# A nanobody against an FMN reductase-like protein

The starting nanobody sits with its CDR3 loop along a strand of its target, an NADPH-dependent FMN reductase-like domain-containing protein from Sphingomonadales. Every structure and every verdict on binding here is computed rather than measured.

Target: MTVIALSARRRSLASFENAYAVAIQLRENTGVDQFVVRTDNPIQPFRVSRCRPHHPESLLALVA

Starting nanobody: QVQLVESGGGLAKPGGSLRLSCVATGTLLSVDTAGWYRQAPGKDRELVAEIEYDGSTNYADSVKGRFTISRDDAKNAVYLQMSDLKSEDTAVYYCNIIETSSRGKARVYFFYWGQGTRVTVSS

A model of the two together, with the target as the first chain:
């Protein structure tokens, strides 16, 4: 079902989109580059950091 | 959603050659940098080669003169020609593509990774 699959994808992108939105705001507020990270923690799958991640976490986006 | 599909890995003899391919599914509008990384057992992932939007390349010292990276933006593909293979080249090879765009005053980079293709070099 295209509509159902799109809604599930939108919720997944919204979780990333929430972290991305936070990174944008932090970059604007602080003037410091922000990294959007996929964690290996299922409770907090995404996070925003001023530092480049190390394995096993992976870098998804940089806001500079 | 963009996915990267690697191919071309496998078994090779020392001195042999392999060509790795990485093709993105979906649409990439503004590829900034593409590259290959590798991870051998018990070691950290390391950069092997990268190629920027203007064709500028960077290679790890251990592969200079033996490996060549190239890109084909029309196909959203990046390639690694591996020649004069050595046992030290044994690793899982990962494709990386960095897409860039502007959002307000910020510059945003998106990082896409493949699942990896195994290369084994043994006699």

Numbering is sequential along each chain, not by an antibody scheme. The binder's Arg107, Tyr109 and Phe111 form backbone hydrogen bonds with the target strand's Ala64, Leu62 and Leu60, respectively. Between them, binder Val108 and Phe110 bridge the strand and neighbouring helical residues, while binder Arg103 rests against the target's helical Ile24.

Each variant makes substitutions in the parent, the best nanobody so far.

## 1. Phe111 to Tyr

Phe111 lies against target Leu59 through Leu62, so what does adding a hydroxyl do? It is predicted to be harmless, and the parent stays. Tyr111 keeps the backbone bond but loses Leu62, while binder Trp113 gains a hydrogen bond to the backbone of Leu59. The retained ring probably does much the same job.

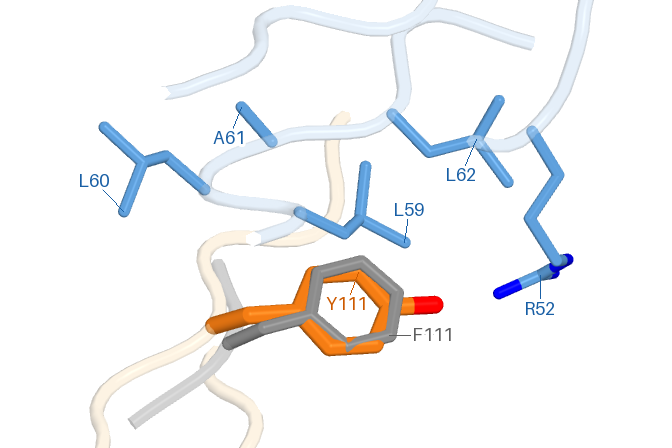
Phe111 (gray) to Tyr (orange), with target Arg52 and Leu59 through Leu62 in blue. These views use one predicted model apiece and draw its polar contacts as dashes; the discussion ignores those that don't recur across predictions.

## 2. Tyr109 to Trp

Tyr109 both bonds to and leans on target Leu62; how does the larger Trp fare? The modelled interaction is about as strong, so the parent stands. The nanobody sits differently, however, with Trp109 against target Leu13 and Asn18 and its backbone bonded to Asn18. Similar outcomes can hide different poses.

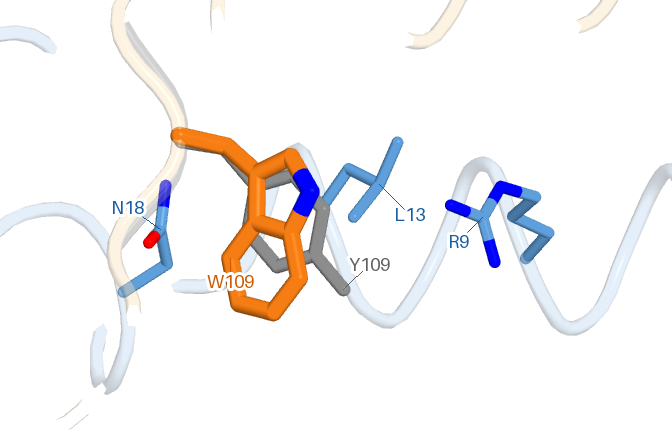
Tyr109 to Trp near target Arg9, Leu13 and Asn18, with the parent laid onto the new pose.

## 3. Arg103 to Lys

What if Arg103, touching target Ile24, becomes Lys? The prediction hardly moves, and the parent is kept. Lys also touches Ile24, plausibly because both residues offer a long carbon stem beneath a positive charge.

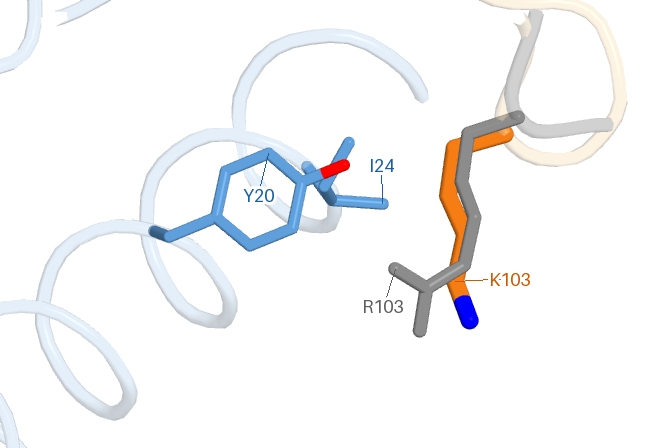
Arg103 to Lys beside target Tyr20 and Ile24.

## 4. Arg103 to Val

And if Val replaces Arg103 against target Ile24? The modelled interaction gets stronger, and this variant becomes the parent. Val keeps the contact, and a compact, uncharged side chain probably suits that nonpolar spot better than Arg or Lys.

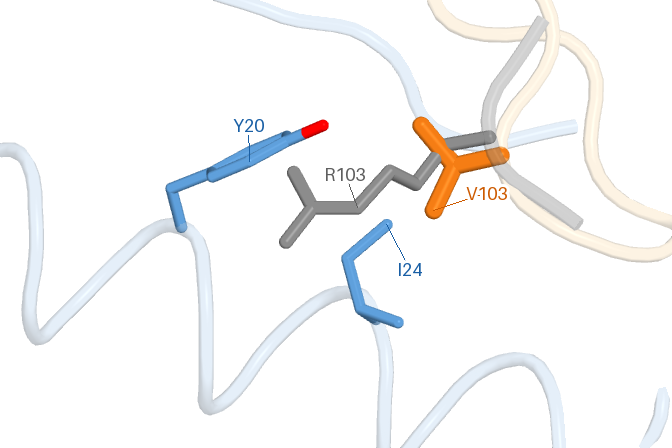
Arg103 to Val beside target Tyr20 and Ile24.

## 5. Substitutions across the CDRs

What comes of Val31 to Ile, Asp54 to Ser, Thr100 to Leu and Lys105 to Gly, all at positions without steady target contact? The set is predicted to be very harmful and is dropped. The new residues make no steady contact either, but binder Val103 loses target Ile24. Altered loop shape is possible, though no single substitution can be blamed.

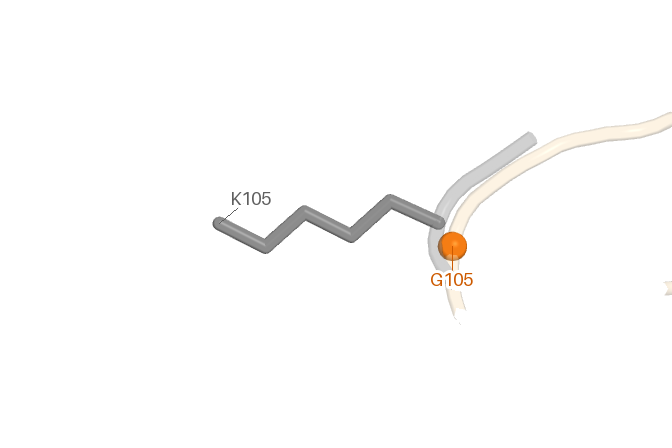
Lys105 to Gly, with no target residue close enough to draw.

## 6. Positions 103, 106, 108 and 109

On the target, Val103 meets Ile24, Ala106 grazes Val63 and Ala64, Val108 meets Tyr20 and Val63, and Tyr109 pairs with Leu62. What follows from Val103 to Tyr, Ala106 to Gly, Val108 to Ile and Tyr109 to Gln? The modelled interaction gets far weaker, and the parent remains. No reliable pose emerges, so the cause cannot be located.

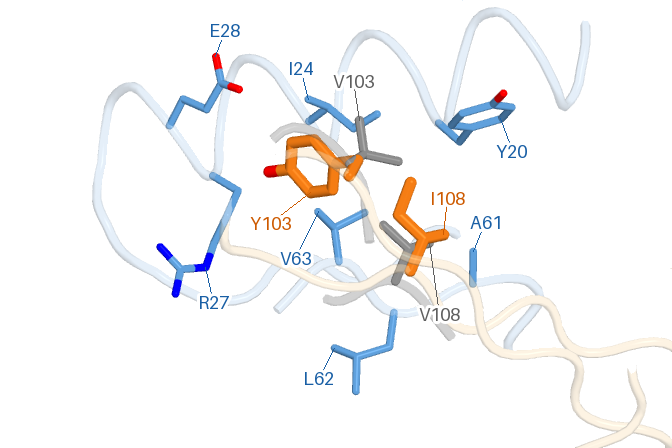
Val108 to Ile and Val103 to Tyr, with target residues including Tyr20, Ile24 and Val63.

## 7. Ala34 to Ser

Does Ser matter in place of Ala34, a CDR1 residue with no steady contact? It is predicted to be harmless but is not carried forward. Ser34 makes no steady contact either. Elsewhere, binder Gln39 and Trp113 gain hydrogen bonds to target His55 and the Leu59 backbone, without evident benefit.

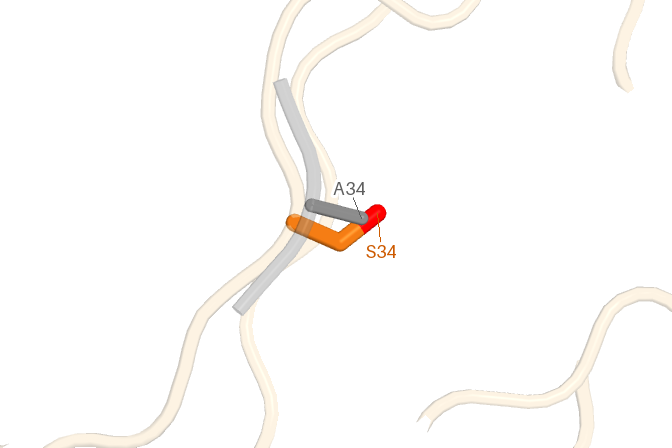
Ala34 to Ser, with no target residue nearby.

## 8. Thr100 to Leu

Thr100 has no steady target partner, so what does Leu do here alone? The modelled interaction gets weaker, and the parent keeps Thr. Leu100 also lacks a partner, leaving the result unexplained by contacts. It may account for part of the loss in variant 5.

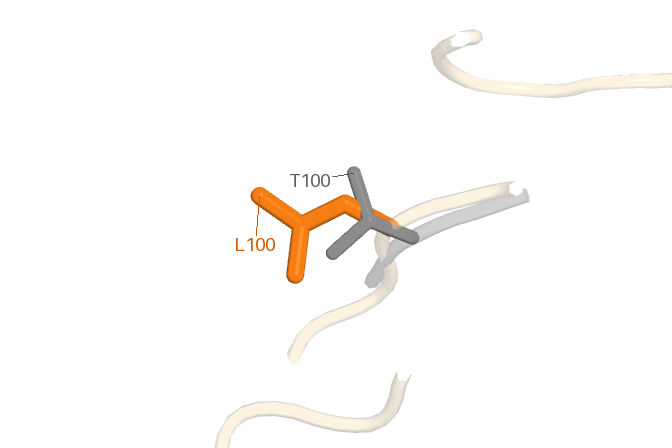
Thr100 to Leu, with no target residue in view.

## 9. Positions 108 to 111

This binder stretch covers the target strand along with Phe16 and Tyr20. How does it take Val108 to Leu, Tyr109 to His, Phe110 to Arg and Phe111 to Tyr? Together they are predicted to be very harmful and are discarded. The nanobody cannot be placed with confidence. Putting a charge into Phe110's nonpolar site is one suspect, but is never tested alone.

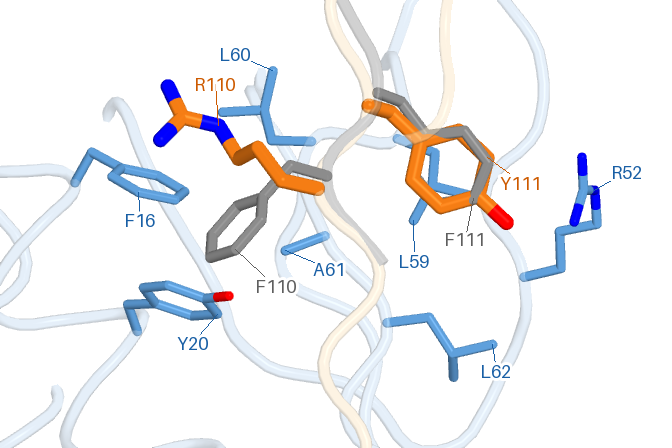
Phe111 to Tyr and Phe110 to Arg, with target residues including Phe16, Tyr20 and Leu59 through Leu62.

## 10. Positions 103, 106, 107 and 111

What about Val103 to Ile, Ala106 to Ser, Arg107 to Glu and Phe111 to Leu, at positions meeting target Ile24 and both ends of the strand? A much weaker modelled interaction leaves the parent in place. The pose is uncertain, and either the lost ring or the reversed charge could contribute.

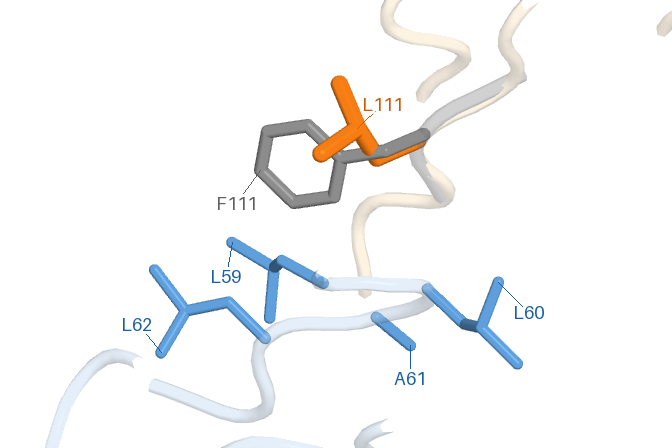
Phe111 to Leu, laid onto the parent's pose beside target Leu59 through Leu62.

## 11. Glu99 to Asp

Glu99 makes no steady target contact; what does shortening it by one carbon do? The substitution is predicted to be helpful and joins the parent. Asp99 makes none either, so contacts do not explain the gain. An effect on CDR3's shape is one guess.

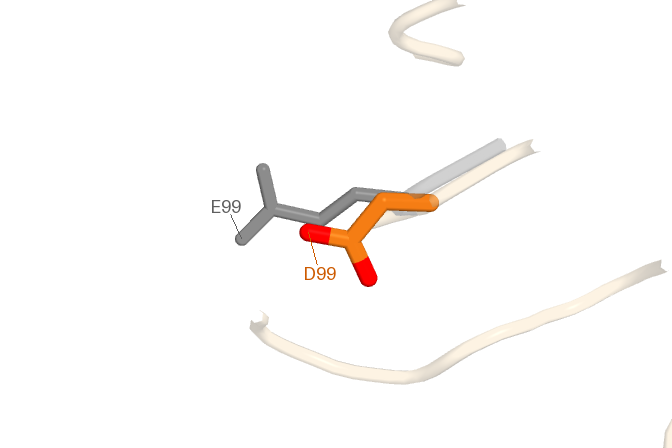
Glu99 to Asp, with no target residue close enough to show.

## 12. Phe111 to Gly

Phe111 meets target Leu59 through Leu62 and bonds to Leu60 through its backbone, so what happens without its side chain? The modelled interaction gets far weaker, and Phe stays. No dependable pose remains. Gly removes packing surface and loosens the backbone, and both may matter.

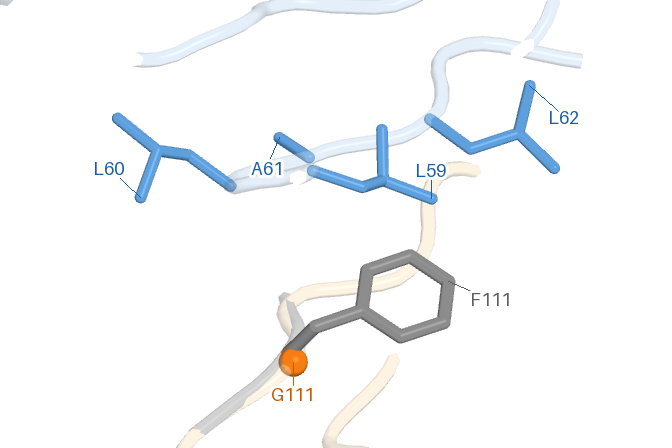
Phe111 to Gly, overlaid on the parent's pose with target Leu59 through Leu62.

## 13. CDR2 and position 106

Ala106 now brushes target Arg27, Val63 and Ala64, while binder Tyr53, Asp54 and Ser56 have no steady contacts. What do Tyr53 to Arg, Asp54 to Ser, Ser56 to Ile and Ala106 to Leu bring? They are predicted to be helpful, and all four enter the parent. Leu106 nestles against target Ile24, Arg27, Glu28 and Val63, whereas the CDR2 residues still lack partners. Filling space between helix and strand is a likely reason, though Leu106 is not isolated.

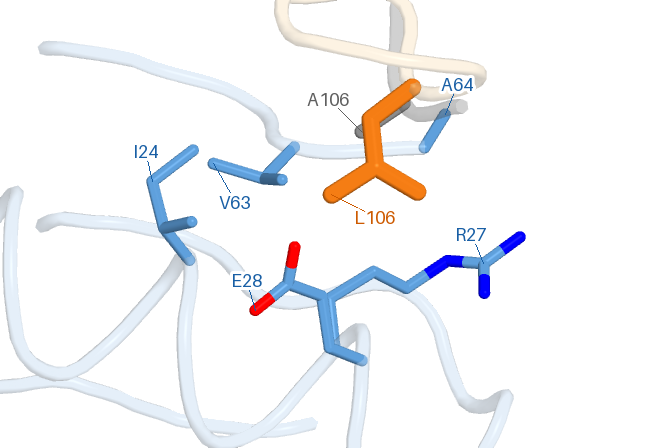
Ala106 to Leu among target Ile24, Arg27, Glu28, Val63 and Ala64.

## 14. Positions 106, 107, 110 and 111

Binder Leu106 and Phe110 bridge helix and strand, while Arg107 and Phe111 pair with the strand. Where do Leu106 to Ile, Arg107 to Asp, Phe110 to Tyr and Phe111 to Ser lead? The combination is predicted to be very harmful, and the parent holds. There is no trustworthy pose to inspect. Losing the ring at 111 echoes variant 12, but the other substitutions may contribute.

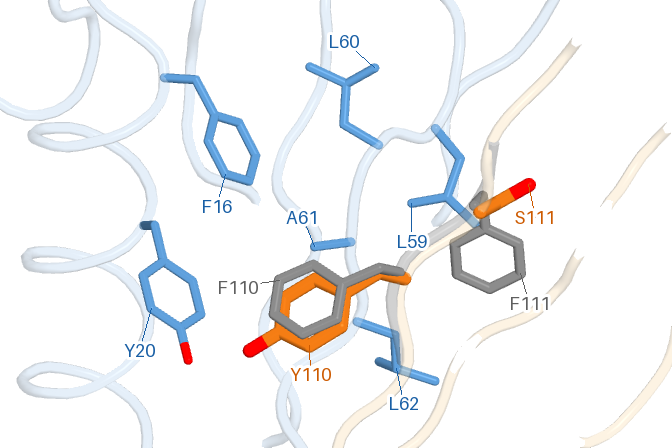
Phe110 to Tyr and Phe111 to Ser, laid onto the parent's pose near target Phe16, Tyr20 and Leu59 through Leu62.

## 15. Arg107 to Tyr

Arg107 pairs with target Ala64 backbone to backbone; does changing its side chain matter? The modelled interaction gets much weaker, so Arg is retained. The nanobody adopts another pose, where Tyr107 only skims target Asn18. Arg's charge might favor the target's nearby C-terminus, but the contacts do not establish that.

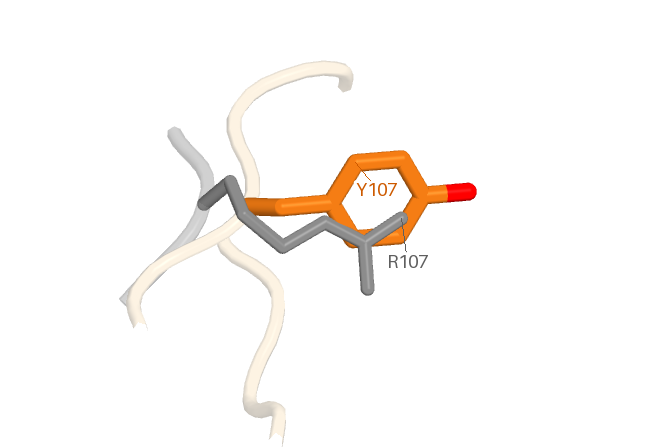
Arg107 to Tyr, with the parent laid onto the new pose and no target residue close enough to draw.

## 16. Phe111 to Met

How does flexible, nonpolar Met compare with Phe111 against target Leu59 through Leu62? It is predicted to be very harmful and is not kept. The pose shifts: Met111 retains Leu59, Leu60 and the backbone bond but loses Ala61 and Leu62, and binder Phe110 loses target Phe16. Since Tyr is tolerated while Gly and Met are not, a flat aromatic ring seems important.

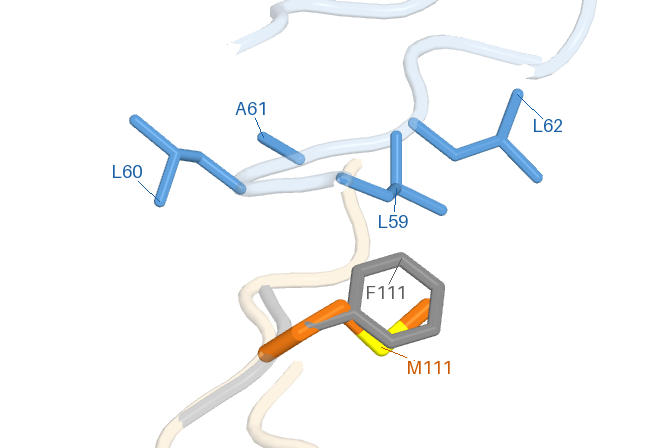
Phe111 to Met beside target Leu59 through Leu62.

## What this target wants

The best design is variant 13, carrying Arg53, Ser54, Ile56, Asp99, Val103 and Leu106. Its interface is confidently predicted, and its modelled interaction is far stronger than the starting nanobody's.

Final nanobody: QVQLVESGGGLAKPGGSLRLSCVATGTLLSVDTAGWYRQAPGKDRELVAEIERSGITNYADSVKGRFTISRDDAKNAVYLQMSDLKSEDTAVYYCNIIDTSSVGKLRVYFFYWGQGTRVTVSS

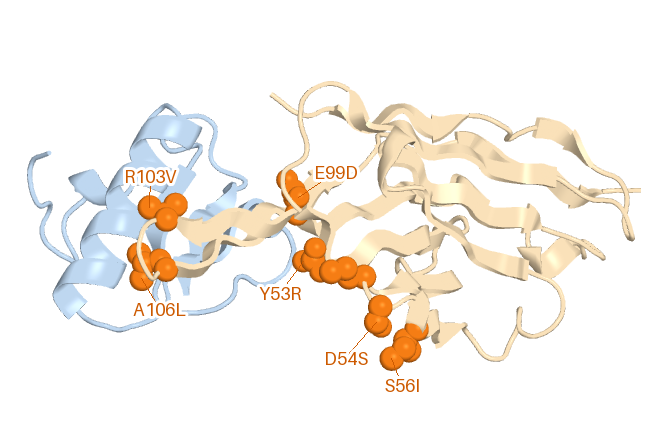
The final complex, with the target pale blue, the binder pale orange and side chains that differ from the start as orange spheres.

The predictions favor a CDR3 that pairs with the target strand through the backbones of positions 107, 109 and 111. They favor an aromatic ring at 111, compact nonpolar Val at 103 and, less certainly, Leu at 106. Val108, Tyr109 and Phe110 persist in every parent and supply largely nonpolar packing, though their individual requirements remain unsettled. Away from the contacts, Asp is preferred to Glu at 99, and Thr to Leu at 100.

The predictions argue against removing the ring at 111, replacing Arg107 with Tyr, or changing several contact residues at once. Even a position with only backbone contact, or no steady contact, cannot be assumed free to change.